Student: The target is an ANR family transcriptional regulator from Enterobacteriaceae.

Target sequence: MTSNTMKIIARRKYLTHARAAVRAESRGEWQLAAGLWAQAEGQALSTLSRLWAQCRNEFCINAAQRGWEVRREGSAI

Starting minibinder: EEEEEEEDEEEIEEMEEIILSLILATMEALEKLAKEEKDDKDSKGIPSEAIEDFEEDDKVLEILDIIDEKQ

Structure prediction before any mutation:
Amino acid sequence: MTSNTMKIIARRKYLTHARAAVRAESRGEWQLAAGLWAQAEGQALSTLSRLWAQCRNEFCINAAQRGWEVRREGSAI
Amino acid sequence: EEEEEEEDEEEIEEMEEIILSLILATMEALEKLAKEEKDDKDSKGIPSEAIEDFEEDDKVLEILDIIDEKQ
């Protein structure tokens, strides 16, 4: 398996997890999003991709702890 | 010597600066949340400087993909 092929696979896995995390954030599922960002962090090829996933992971953890709700009506307590 | 991919390097550097700025803004927002021991009713921090727009998150991921591709 070539180094370039491994990079392509890692890039795609990073995006897959990160995009799923963004979707979870949009639904207010912060714990799910935090786990997905952690998985994306494990696939990051660059320092920036890794830092982004880390910072989003912390953001989602804080949102879950503080009970933030997305901009959707119908938020139930 | 600026004959080759100078413009590509500048674009990548700009993209990296954008991402870094967004990371820093998010970390700053998280720090403000951690310091909300003030007797403030609206002290839940202001994550407005952090990226809350979901459309912006998609753009960030596109930028990161470009940066990762060029490595």
């Amino acid at each position: 398996m070539t180094s370039n092929t491994m990079k392509i696979i890692a890039r795609r896995k990073y995006l897959t997890h990160a995009r799923a995390a963004v979707r979870a954030e949009s639904r207010g599922e912060w714990q799910l999003a935090a786990g997905l960002w952690a998985q994306a962090e494990g696939q990051a090829l660059s320092t920036l991709s890794r830092l982004w996933a880390q910072c989003r992971n912390e953001f989602c953890i804080n949102a879950a702890q503080r009970g933030w709700e997305v901009r959707r009506e119908g938020s139930a307590i | 010597e600026e004959e080759e991919e100078e413009e590509d390097e500048e674009e990548i550097e700009e993209m990296e600066e954008i991402i870094l700025s967004l990371i820093l803004a998010t970390m700053e927002a998280l720090e403000k949340l951690a310091k909300e021991e003030k007797d403030d009713k609206d002290s839940k921090g202001i994550p407005s400087e952090a990226i809350e727009d979901f459309e912006e998150d998609d753009k960030v991921l596109e930028i990161l993909d470009i940066i990762d591709e060029k490595q």

Tutor: Every structure and outcome we discuss is a model's prediction, and none comes from an experiment.

Student: The first mutant makes D53N, L61R and D65L in the binder. D53 has no steady contact, L61 rests on target A18 and R19, and D65 forms a salt bridge with target R11 while touching L15. What happens?

Tutor: Binding is predicted to diminish sharply, so we keep the starting design. The mutant cannot be placed confidently on the target. Putting a charge in a packed site and removing a salt bridge could both contribute.

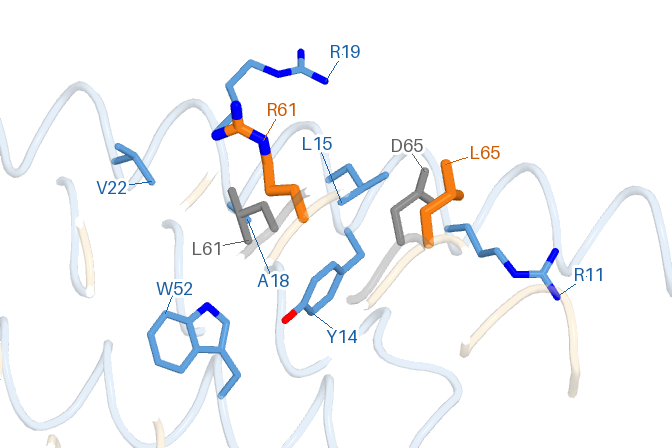
Binder L61R and D65L near target R11, L15, A18 and R19, with old side chains gray, new ones orange and target residues blue. In every panel, a dashed line is a polar contact in that particular model; a bond that most other predictions lack is treated as absent in the text.

Student: What about S21N, M27K and F54Q? S21 has no regular partner, M27 touches target C55, and F54 lies against target E25 and S26.

Tutor: Predicted binding is about the same, and the mutations are dropped. K27 pairs with target E58, Q54 only grazes the target, and N21 stays unengaged. Gains and losses may cancel.

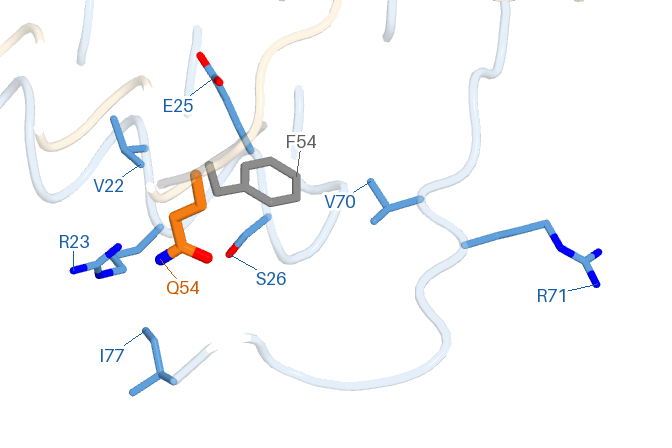
Binder F54Q beside target V22, E25 and S26.

Student: Next come D53E, F54R, L64T and D65V. Three are familiar positions, and L64, on the binder's second helix, nestles among target Y14, L48, S49 and W52.

Tutor: These are predicted to diminish binding greatly, so the starting design stands. No reliable placement emerges. Both mutants that remove the salt bridge from binder D65 fare badly, though the smaller, polar T64 is another suspect.

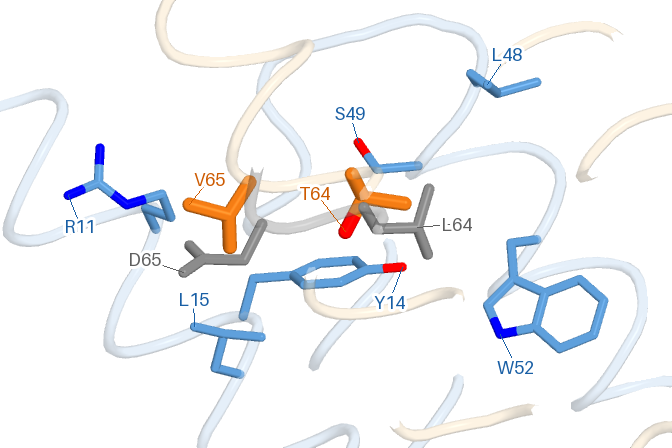
Binder L64T and D65V with target R11, L15, L48 and W52.

Student: And E16S, I23K and F54L? On the binder's first helix, E16 touches target L48, and I23 meets target L51, W52 and C55. F54 still faces target E25 and S26.

Tutor: Again, predicted binding diminishes steeply and nothing is kept. The binder's position is uncertain, but lysine's charge plausibly clashes with the nonpolar patch that isoleucine covers.

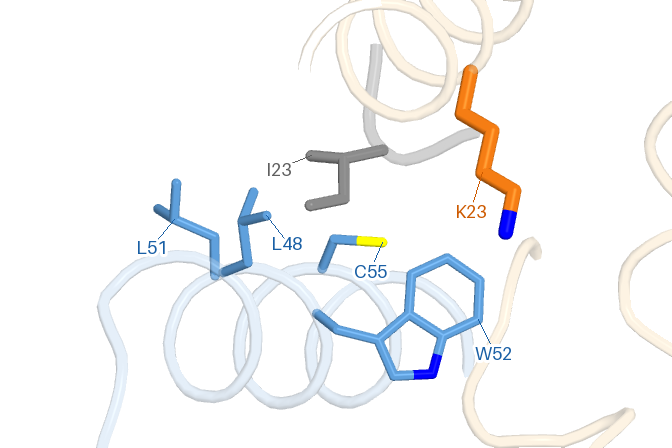
Binder I23K, laid onto the earlier design's pose, near target L51, W52 and C55.

Student: How do T26Q, A29I and D57N fare? T26 contacts target C55 and F59, and A29 has no steady partner. D57 touches target V22 and pairs with R56, but sits near the target's negative E25.

Tutor: They are predicted to boost binding, making this the best design so far. Q26 lies against target W52 and C55 and hydrogen bonds to R56. N57 retains target V22, while I29 makes no steady contact. The new hydrogen bond and relief from charge repulsion may both help, but their effects cannot be separated.

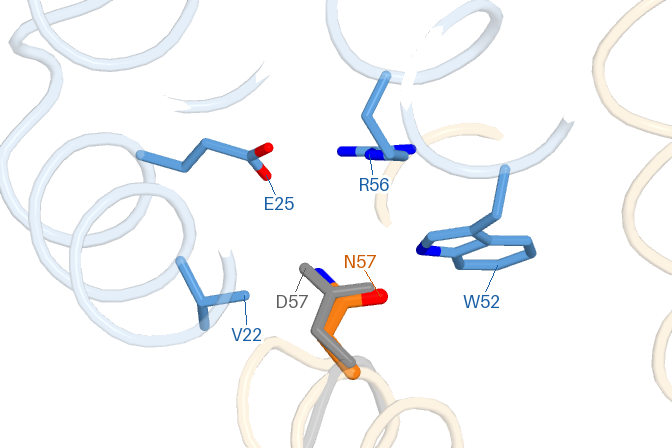
Binder D57N among target V22, E25, W52 and R56.

Student: On that background, what of L22W and F54Y? L22 leans on target W52, and F54 on target E25, S26 and V70.

Tutor: Predicted binding hardly moves, so neither is adopted. W22 still meets target W52, and Y54 shifts to target V22. The extra bulk apparently adds little.

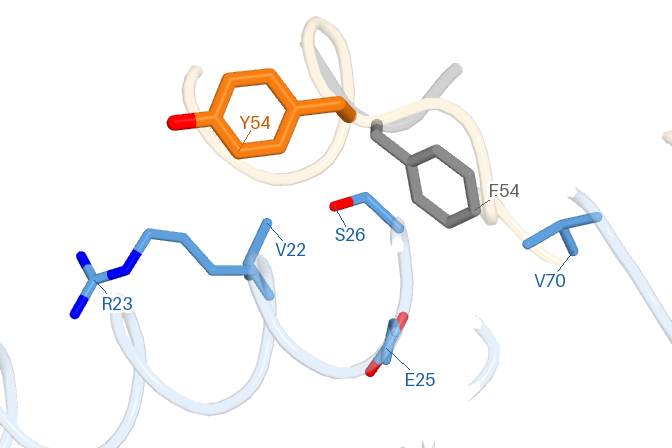
Binder F54Y near target V22, E25, S26 and V70.

Student: Then come E37R, K41R, A50V and L64A. E37 grazes target Q65 and R66, and K41 has no steady contact. A50 touches target F59, and L64 meets target L48, S49 and W52.

Tutor: Binding is predicted to stay level, and these are left behind. A64 only brushes target Y14 and S49, while V50 adds target W68. A large side chain at binder position 64 thus seems dispensable here, though the other mutations may compensate.

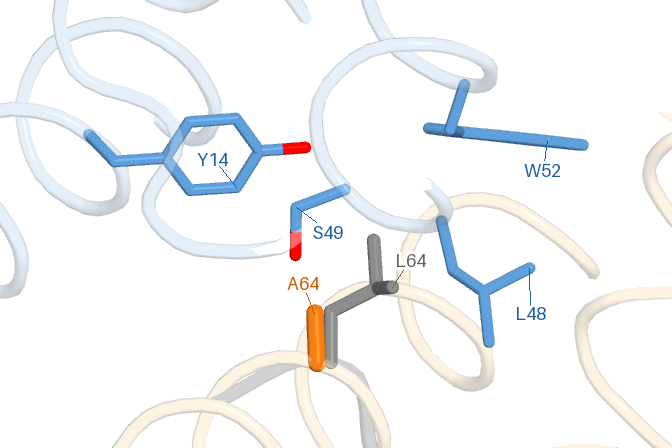
Binder L64A with target Y14, L48, S49 and W52.

Student: Consider L33F, I46F, N57K and E69Q. L33 contacts target N62, R66 and W68, and I46 touches target W30 and W68. N57 rests on target V22, and E69 forms a salt bridge with target R11.

Tutor: There is no clear change in predicted binding, so the best design so far remains. Both phenylalanines reach target F59. K57 pairs with target E25 but approaches the positive R56, and Q69 loses its salt bridge. Either charge at binder position 57 seems to bring repulsion along with attraction.

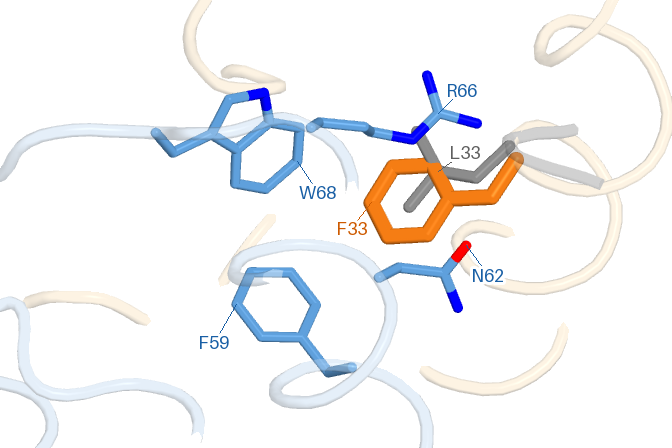
Binder L33F beside target F59, N62, R66 and W68.

Student: What do I23M and L61F do? I23 sits against target L48, L51 and W52, and L61 against target A18, R19 and W37.

Tutor: The pair is predicted to diminish binding and is discarded. M23 trades target L48 for C55, while F61 adds target L15 and V22. Those contacts don't explain the decline; perhaps the original shapes fit better.

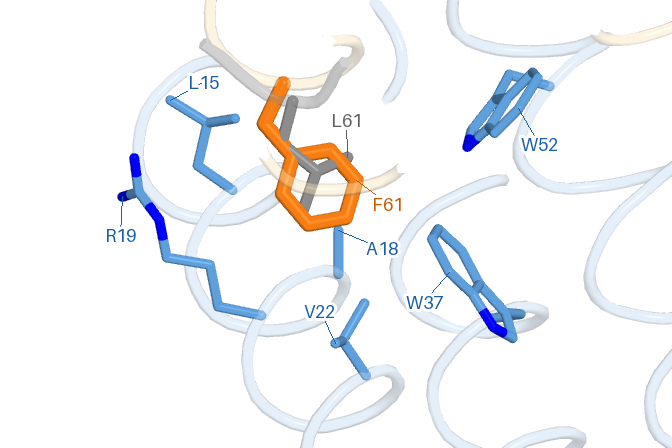
Binder L61F among target L15, A18, R19, V22 and W37.

Student: Now take I23K, L33E, G45E and V60A. I23 covers that same nonpolar patch, and L33 meets target N62, R66 and W68. In the binder's loop, G45 skims target W68, while V60, on the second helix, touches target W52.

Tutor: Predicted binding is greatly diminished, and the mutant is set aside. K23 touches only target C55, and E33 retains only target W68, losing a backbone hydrogen bond to R66. E45 grazes the target, and A60 keeps target W52. Charges at two hydrophobic positions are the likely cost.

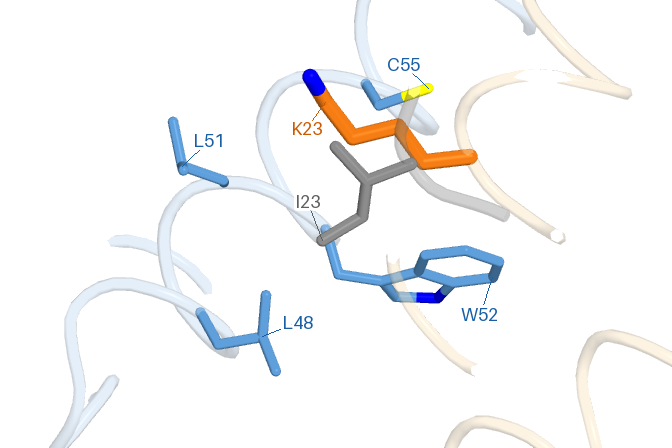
Binder I23K facing target L48, L51, W52 and C55.

Student: Suppose G45E and V60A come with L33M and F54I instead? L33, G45 and V60 start from those same contacts, and F54 from target E25, S26 and V70.

Tutor: This combination is predicted to boost binding and becomes the best design so far. M33 preserves leucine's contacts and adds target F59, which binder I29 now reaches too. I54 meets target E25 and W30, A60 stays on target W52, and E45 remains peripheral. Flexible methionine may suit the aromatic surface, though no mutation is isolated. The result also points to I23K, L33E or both as the previous mutant's problem.

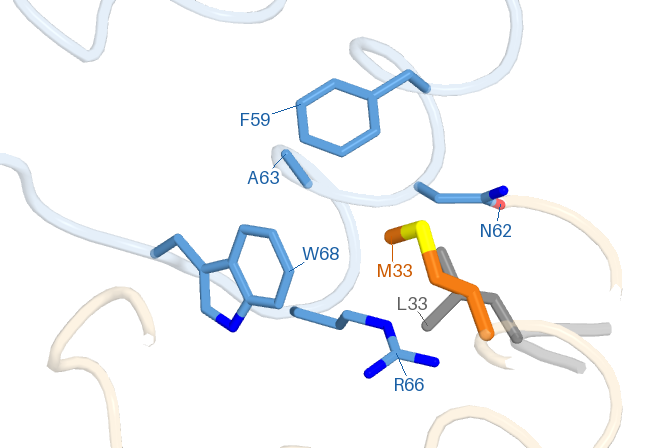
Binder L33M with target F59, N62, R66 and W68.

Student: From there, what about Q26L and D40G? Q26 lies on target W52, C55 and R56, hydrogen bonding to the arginine. D40, in the binder's loop, has no steady partner.

Tutor: A boost in binding is predicted, and both carry forward. L26 gives up the hydrogen bond but keeps those neighbors and adds target F59, suggesting that nonpolar packing suits this site. G40 makes no steady contact, yet could help the loop adjust: binder S43 gains a backbone hydrogen bond to target W68, while binder K44 loses its contacts.

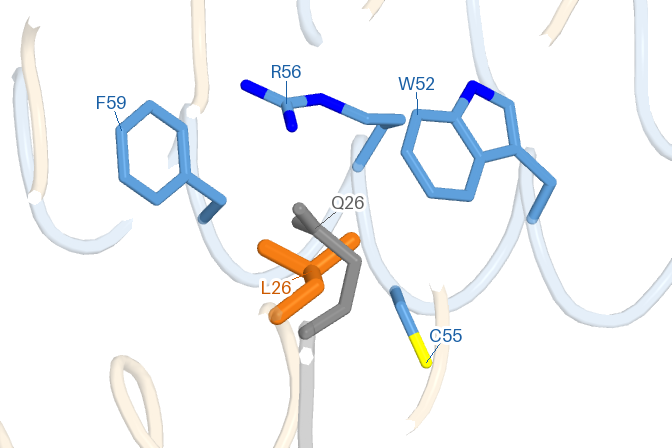
Binder Q26L against target W52, C55, R56 and F59.

Student: Next are I23L, E45H, D53W and E69Y. I23 touches target L51 and W52, and E45 brushes target W68. D53 and E69 form salt bridges with target R56 and R11, respectively.

Tutor: Together they are predicted to diminish binding severely, so none is kept. W53 and Y69 still touch the arginines but cannot form salt bridges. L23 adds target C55, H45 stays marginal, and binder L26 loses target W52. The missing charge pairs and altered packing may share responsibility.

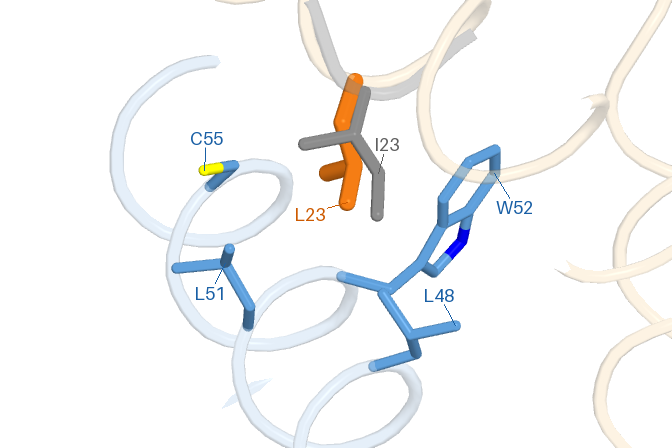
Binder I23L near target L51, W52 and C55.

Student: And S43M, D65R and E69Y? S43 has that backbone hydrogen bond to target W68. D65 and E69 both pair with target R11, and D65 also touches target L15.

Tutor: Binding is predicted to diminish, leaving the best design so far in place. M43 keeps the backbone bond, but both salt bridges vanish, and R65 sits near the target's positive R19. This region probably prefers acidic partners.

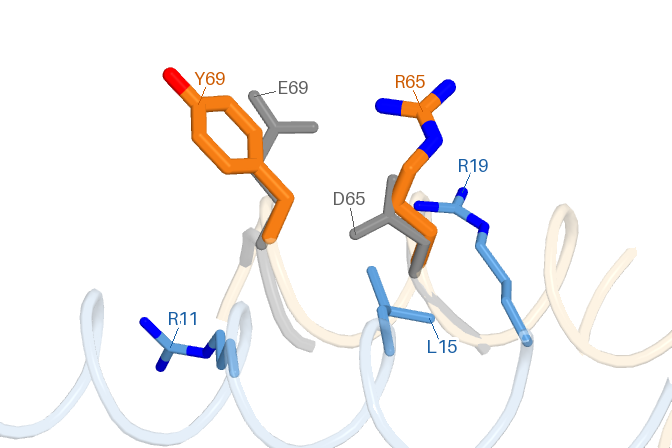
Binder D65R and E69Y beside target R11, L15 and R19.

Student: What follows from L30Q and E56V? L30 presses against target C55, E58 and F59, while binder E56 has no steady contact.

Tutor: They diminish predicted binding by a wide margin and are dropped. Q30 keeps target F59 and hydrogen bonds to N62, but leaves C55 and E58. Binder L26 and M27 also lose contacts. Since V56 stays unengaged, I suspect lost hydrophobic packing, although valine could also destabilize its helix.

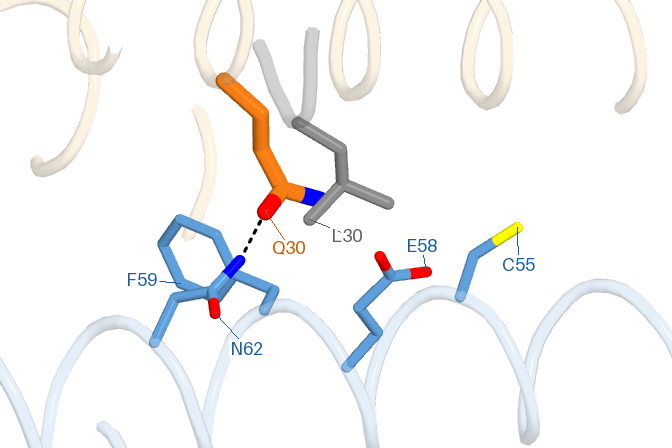
Binder L30Q among target C55, E58, F59 and N62.

Student: How about I23R, D53L and E69K? I23 again starts on target L51 and W52, with D53 and E69 paired to target R56 and R11.

Tutor: This mutant is predicted to diminish binding heavily and is not retained. R23 still reaches the nonpolar patch but brings a charge, and binder L26 and M27 lose packing. L53 scarcely meets target R56, and K69 puts a positive charge beside target R11. Any of these could hurt.

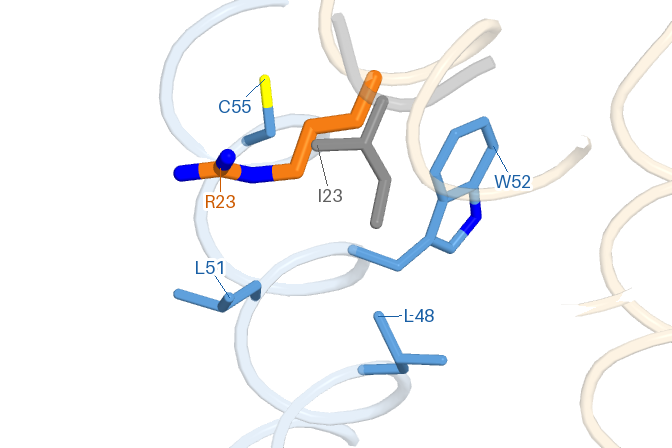
Binder I23R with target L51, W52 and C55.

Student: Which design is best overall?

Tutor: The one obtained with Q26L and D40G. Relative to the start it carries T26L, A29I, L33M, D40G, G45E, F54I, D57N and V60A. Together these are predicted to boost binding greatly, and the interface is modelled with confidence.

Final sequence: EEEEEEEDEEEIEEMEEIILSLILALMEILEKMAKEEKDGKDSKEIPSEAIEDIEENDKALEILDIIDEKQ

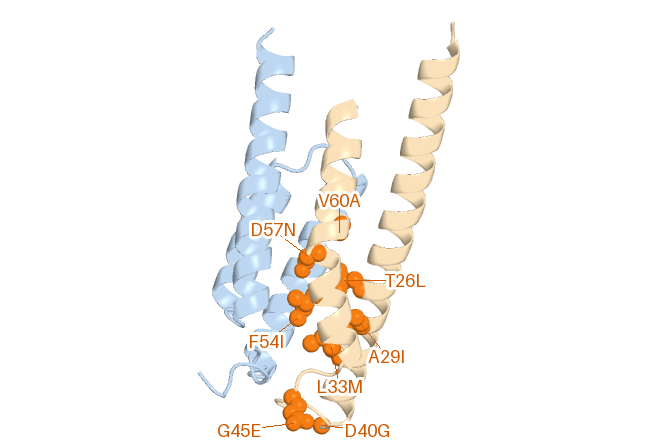
The whole final complex, with the target pale blue, the binder pale orange and side chains that differ from the start as orange spheres.

Student: So what does this target want from a binder?

Tutor: The predictions favor a hydrophobic face on the first helix. Binder I23, L26, M27, I29, L30 and M33 cover the target surface running from L51 and W52 through C55 and F59 to W68, which the binder's loop also holds. On the second helix, they favor leucine at 61 against target A18, R19 and W37, and neutral asparagine at 57, hydrogen bonding to target E25 and W52. They also favor acids opposite the target's arginines: binder D53 for R56, and binder D65 and E69 for R11.

Binder positions 22, 54 and 64 appear more tolerant, and alanine suffices at 60. The predictions disfavor mutants that replace I23, especially with a positive charge, put glutamine at 30 or glutamate at 33, replace L61 with arginine or phenylalanine, or remove the acid at 65. Because the mutations come in groups, each preference for a single position remains an inference.